User: The target is ribonuclease VapC from Actinomycetes.

Target sequence: MSDEYVVDASAVSAALVRKDAVGVAVGRLLESSVTHAPHLIDAEVGQVLRRHEYQGRIGEEVAAVGLRMMTALVDNRYEHQGWMATEAWKLRRTISFYDALYVALATRLDIPLLTSDEKLGKASGLSCRVELLG

Starting minibinder: MTLREEYEEFLGEQVEKIKEMAKNATSAESKADLKKAIETFLLWVEHASVLVKEYEPEEAKANGESN

A model of the two together, with the target as the first chain:
Amino acid sequence: MSDEYVVDASAVSAALVRKDAVGVAVGRLLESSVTHAPHLIDAEVGQVLRRHEYQGRIGEEVAAVGLRMMTALVDNRYEHQGWMATEAWKLRRTISFYDALYVALATRLDIPLLTSDEKLGKASGLSCRVELLG
Amino acid sequence: MTLREEYEEFLGEQVEKIKEMAKNATSAESKADLKKAIETFLLWVEHASVLVKEYEPEEAKANGESN
Repeated sequence: MSDEYVVDASAVSAALVRKDAVGVAVGRLLESSVTHAPHLIDAEVGQVLRRHEYQGRIGEEVAAVGLRMMTALVDNRYEHQGWMATEAWKLRRTISFYDALYVALATRLDIPLLTSDEKLGKASGLSCRVELLG
Repeated sequence: MTLREEYEEFLGEQVEKIKEMAKNATSAESKADLKKAIETFLLWVEHASVLVKEYEPEEAKANGESN
């Protein structure tokens, strides 16, 4: 029986770009879990990989393989139009709309959100459990 | 442990999981699960290979002295 998590771009990106034991541990956790995210995650991770390559933090091969790898790291993807956008909108004064989509999904599925975003881990009043990586 | 050693351990865990899945892959569903596990493992091998290659100079620096 595997744990289930909603995962955001910071969590997935950590597994793909970090060059330390934390990155490997996140990769191990994602691989052993059932992962969920809005479809938005594909664009967000792609942007992170692009930015890291542009900045010289990862090479072209790491970025390209990372883009392919992320498909395997997210087991379930959800449309973020409709109910998710409506629920996310309610949180607009607490957190960003993009983050709110992940929180709305985690709340709906009644599973924790994995993130490495410290601000999100410290936000109060969220209706889902947040598990801070790192 | 070095980044290479961390990935070697992680990949070894996946190999053991795949071996166990292979013993039990008799249904269409379990065979599909096995195929996906193998495909994902191969992606991790490629990822680890390119990342460790890039890291080795940085890992040597980190092992020697943090700054």

Advisor: Every structure and outcome here reflects a computed view of the interface, not a laboratory measurement.

User: Suppose I introduce Y7M+W44Q. Binder Y7 rests on target V24, while W44 lies against target G27, M69 and L73 and hydrogen-bonds to E31. What happens to binding?

Advisor: Predicted binding decreases sharply. M7 only grazes V24, Q44 keeps just M69, and binder L3 loses target D20. Removing aromatic surface probably hurts, though the substitutions' effects can't be separated.

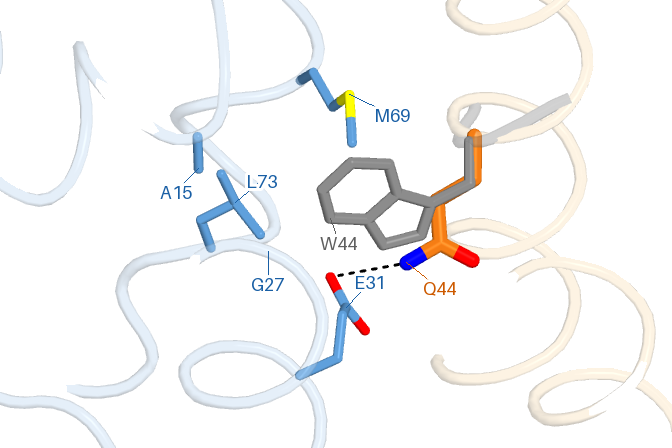
W44Q near target A15, G27, E31, M69 and L73, with the old side chain gray, the new orange and target residues blue. These views use one predicted model apiece and draw its polar contacts as dashes; the text follows the consensus of the predictions, so the two can differ.

User: What's the verdict on L51Y? L51 sits against target K19 and V62.

Advisor: Strongly unfavourable, with much weaker binding expected. No reliable binding pose emerges; perhaps tyrosine is too bulky here. The starting design remains the running best.

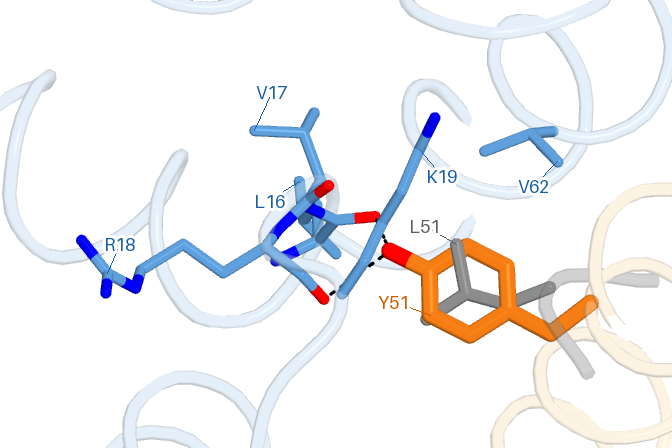
L51Y near target L16, K19 and V62.

User: Does Q14L hold the target more tightly? Q14, in the first helix, just brushes target E31.

Advisor: Seemingly yes, by prediction, and it becomes the running best. L14 settles against E31, plausibly along the nonpolar part of that side chain.

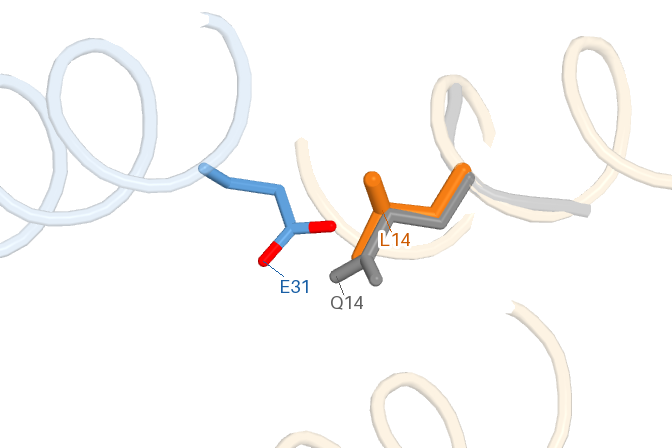
Q14L beside target E31.

User: What happens with L3M+E9Y+H47R? L3 contacts target K19 and D20, E9 grazes target R28, and H47 touches target L16 and hydrogen-bonds to its backbone.

Advisor: Predicted binding falls steeply, so none is kept. The binder has no dependable placement, and no single substitution can be blamed.

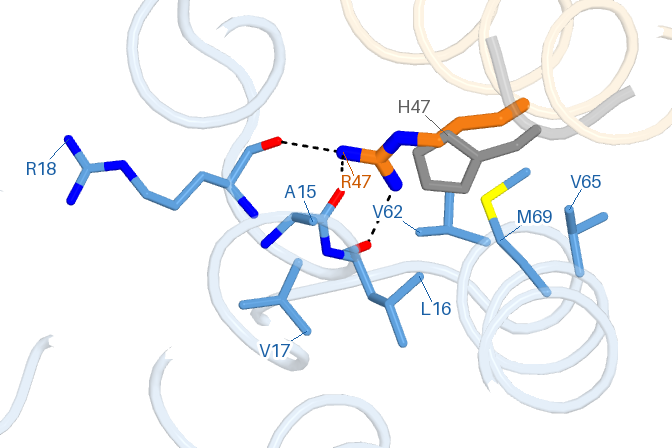
H47R near target L16, V62, V65 and M69.

User: What's the verdict on S27T, at a loop position with no lasting target contact?

Advisor: Neutral. Modelled binding is about unchanged, probably because threonine also stays off the interface. S27 remains.

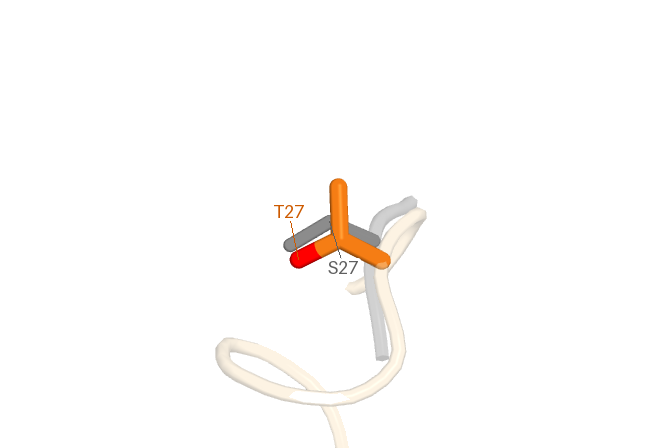
S27T, with no target residue close enough to draw.

User: Does E46L tighten the hold? E46, in the second helix, touches target V65 and forms a salt bridge with R68.

Advisor: Seemingly not; the predicted grip stays similar, and E46 stays. Leucine keeps the V65 contact without the bridge, suggesting that this charge pair is dispensable.

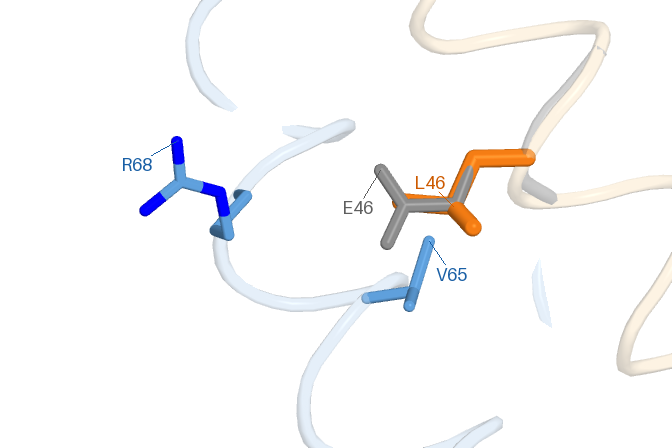
E46L beside target V65 and R68.

User: Suppose I introduce F41Y+H47F. F41 has no steady target contact, and H47 has its contact and backbone hydrogen bond with target L16. What happens?

Advisor: Predicted binding increases, and both join the running best. F47 gives up the hydrogen bond but spans target L16, V65, G66 and M69, while Y41 stays off the interface. A nonpolar ring filling this hydrophobic patch is the likely explanation, though the round doesn't isolate it.

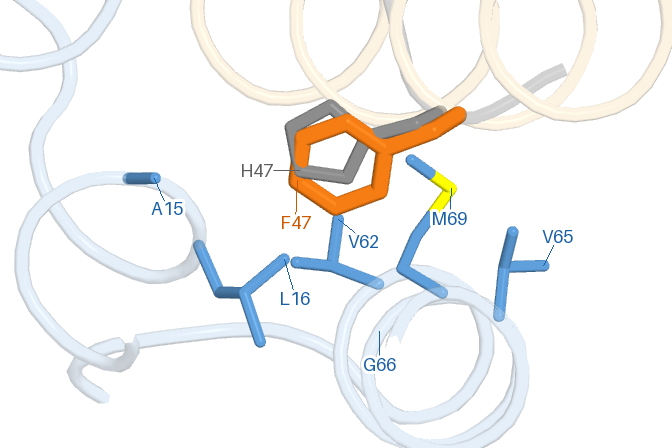
H47F near target L16, V65, G66 and M69.

User: What's the verdict on E9A+K17R? E9 skims target R28, and K17 skims target E31.

Advisor: Neutral in predicted binding, so neither is kept. A9 still grazes R28, and R17 brushes target E31 and S32, probably too lightly to matter.

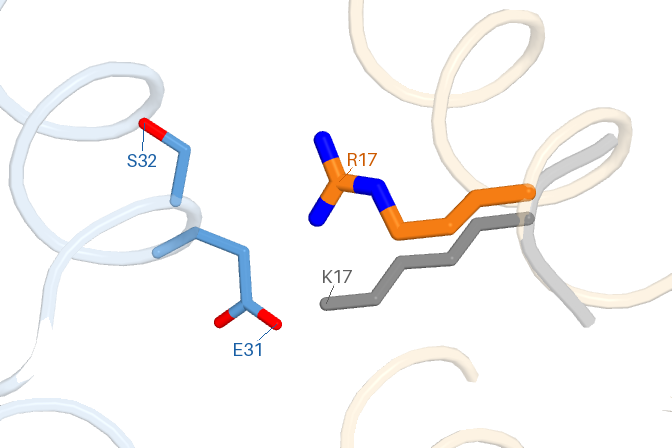
K17R beside target E31 and S32.

User: Does E9A+K17R+L42E hold more tightly? E9 and K17 have those same glancing contacts, and L42 has no steady partner on the target.

Advisor: Seemingly not; the computed grip is similar, and the running best stands. A9 and R17 again make only light contact, and E42 makes none that lasts.

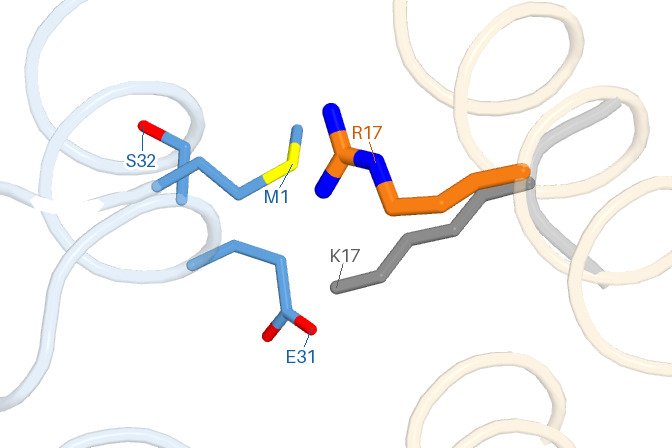
K17R near target M1, E31 and S32.

User: What happens with K17R+L42E+P57A? K17 grazes target E31, while L42 and P57 don't steadily engage the target.

Advisor: Predicted binding increases, and all three are carried forward. R17 brushes target E31 and S32, and E42 and A57 stay off the interface. However, binder E54 now rests against target K19, and binder E58 forms a salt bridge with that lysine. Removing proline may let the second helix position these glutamates better, but this variant also differs from the previous one by keeping E9.

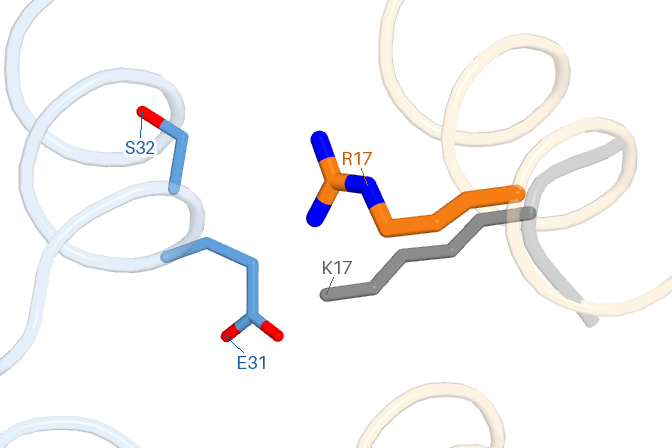
K17R with target E31 and S32.

User: What's the verdict on E9D+E54R? E9 grazes target R28. E54 contacts target K19, I58 and V62, with a salt bridge to K19 and a hydrogen bond to the G59 backbone.

Advisor: Unfavourable, with weaker predicted binding, so both are dropped. D9 still grazes R28, but R54 has only a hydrogen bond to the backbone of target G56. Placing a positive charge beside target K19 is the likelier cause.

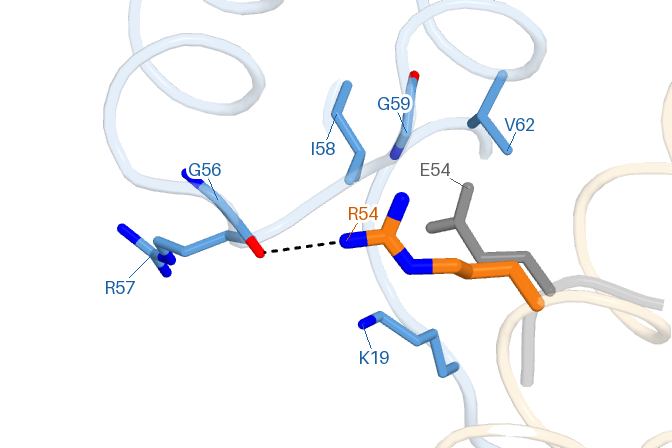
E54R near target K19, G56, I58, G59 and V62.

User: Does R17M hold more tightly? R17 lightly touches target E31 and S32.

Advisor: Seemingly not; the modelled grip stays similar, and R17 remains. Methionine loses those contacts, which suggests they contribute little.

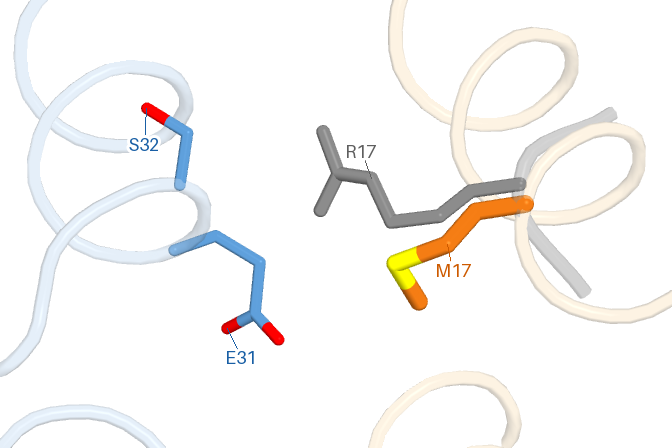
R17M beside target E31 and S32.

User: What happens if I introduce E13Q+R17I? E13 lies against target R28 in a salt bridge, and R17 skims target E31 and S32.

Advisor: Predicted binding stays put, as does the running best. I17 has no steady contact, while Q13 hydrogen-bonds to R28, which may substitute for the bridge.

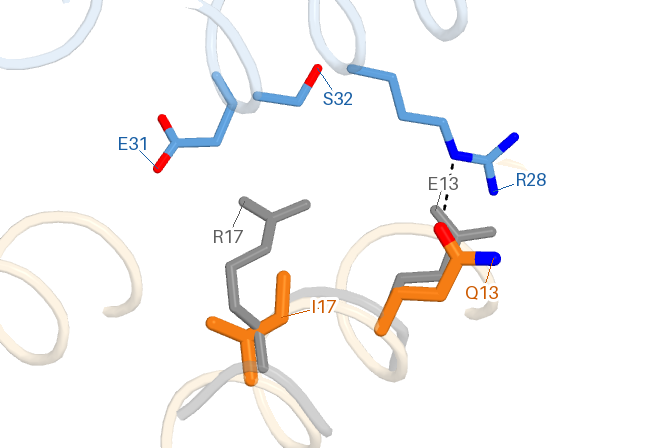
E13Q+R17I near target R28, E31 and S32.

User: What's the verdict on L43M+F47A+E54W? L43 touches target M69, F47 covers target L16, V65, G66 and M69, and E54 engages target K19, I58, G59 and V62.

Advisor: Unfavourable, with weaker binding expected, so none is kept. A47 reaches only M69. W54 touches I58, G59 and V62 but loses target K19, as do binder L51 and E58. M43 adds target A72, and binder Y55 gains hydrogen bonds to the backbone of target V17 and R57. The lost hydrophobic coverage and salt bridges probably outweigh these gains.

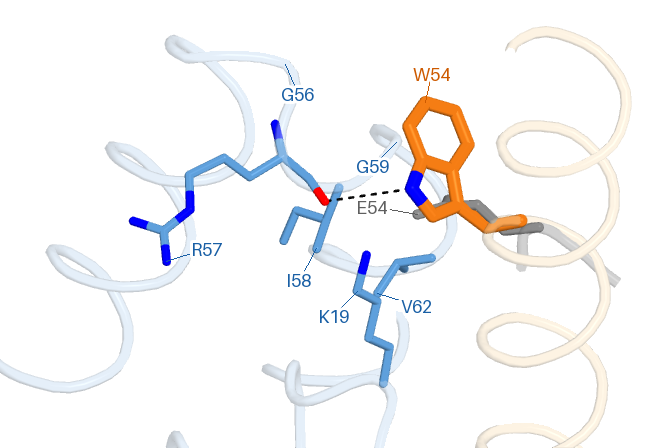
E54W near target K19, I58, G59 and V62.

User: Does K31M hold more tightly? Binder K31 has no lasting target contact.

Advisor: Seemingly not; the predicted grip is similar, presumably because methionine doesn't engage the target either. K31 stays.

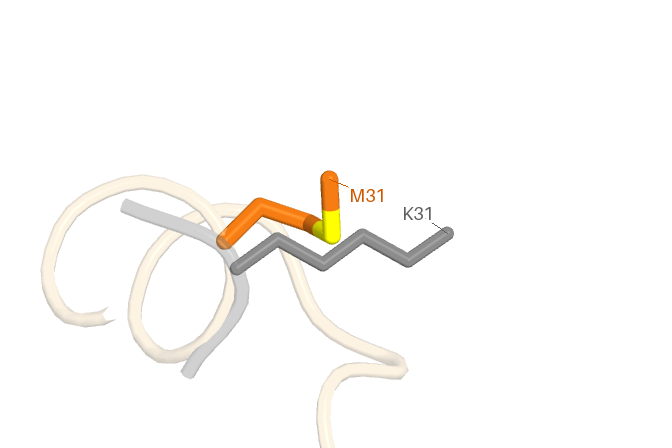
K31M, with no target residue near enough to show.

User: What happens with L3W+F47L? L3 rests on target K19 and D20, and F47 on target L16, V65, G66 and M69.

Advisor: Predicted binding decreases, so the running best stands. L47 keeps only L16 and V65. W3 retains both partners and hydrogen-bonds to the backbone of target K19, but binder E6 loses target A21 and V24, and binder F10 loses V24. New contacts from binder T40, L51 and K53 to target A72, V17 and E61, respectively, apparently don't compensate. Leucine may underfill the patch, or tryptophan may displace the first helix.

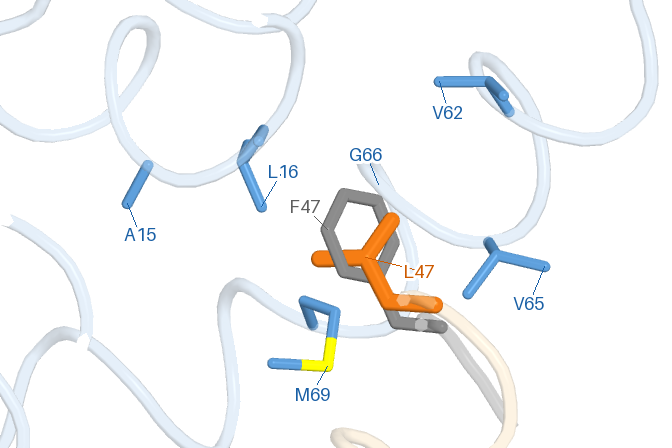
F47L near target L16, V65, G66 and M69.

User: What's the verdict on K19L+T40R? The binder's own K19 has no steady target contact, and T40 grazes target E31 and A72.

Advisor: Neutral, with predicted binding about unchanged, so neither is kept. L19 stays off the interface. R40 forms salt bridges with target E31 and D75 and hydrogen-bonds to the A72 backbone, while binder L43 gains target R68. The contacts don't explain the lack of gain; desolvating and immobilizing arginine may offset them.

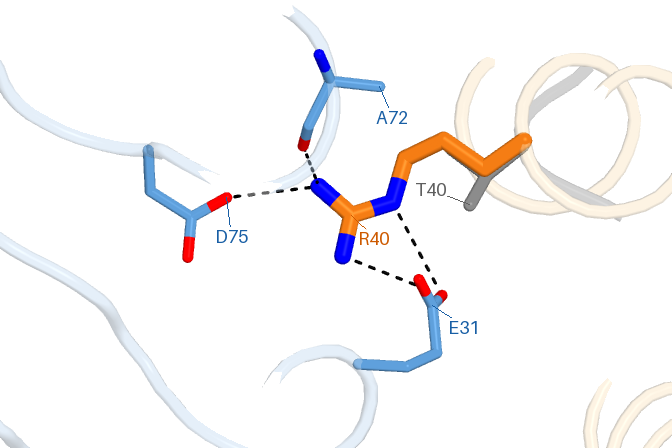
T40R near target E31, A72 and D75.

User: Which design is best overall?

Advisor: The one carrying Q14L+K17R+F41Y+L42E+H47F+P57A. It has a confidently modelled interface and is predicted to bind far better than the start.

Final sequence: MTLREEYEEFLGELVERIKEMAKNATSAESKADLKKAIETYELWVEFASVLVKEYEAEEAKANGESN

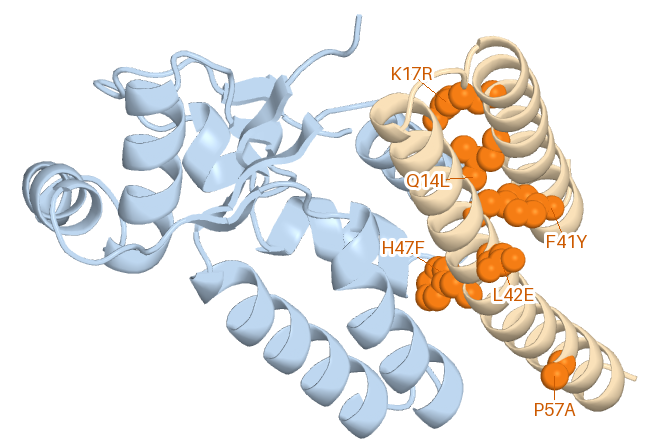
The final complex, with the target pale blue, the binder pale orange and side chains that differ from the start as orange spheres.

User: What does this target want from a binder?

Advisor: The predictions favour broad nonpolar side chains on the second helix: F47 over target L16, V65, G66 and M69, and W44 over target G27, M69 and L73, with its hydrogen bond to E31. Binder L43, V50 and L51 extend that surface. On the first helix, Y7 and F10 cover target V24, and leucine at 14 suits target E31 better than glutamine. They also favour glutamates at 54 and 58 facing target K19, possibly helped by removing proline at 57.

They disfavour tyrosine at 51. Smaller side chains at 7, 44 and 47, arginine at 47, and replacements of L3 or E54 also look risky, although that evidence comes from combined substitutions. Changing distant residues usually does little, and adding or removing salt bridges at binder 13, 40 and 46 leaves predicted binding similar.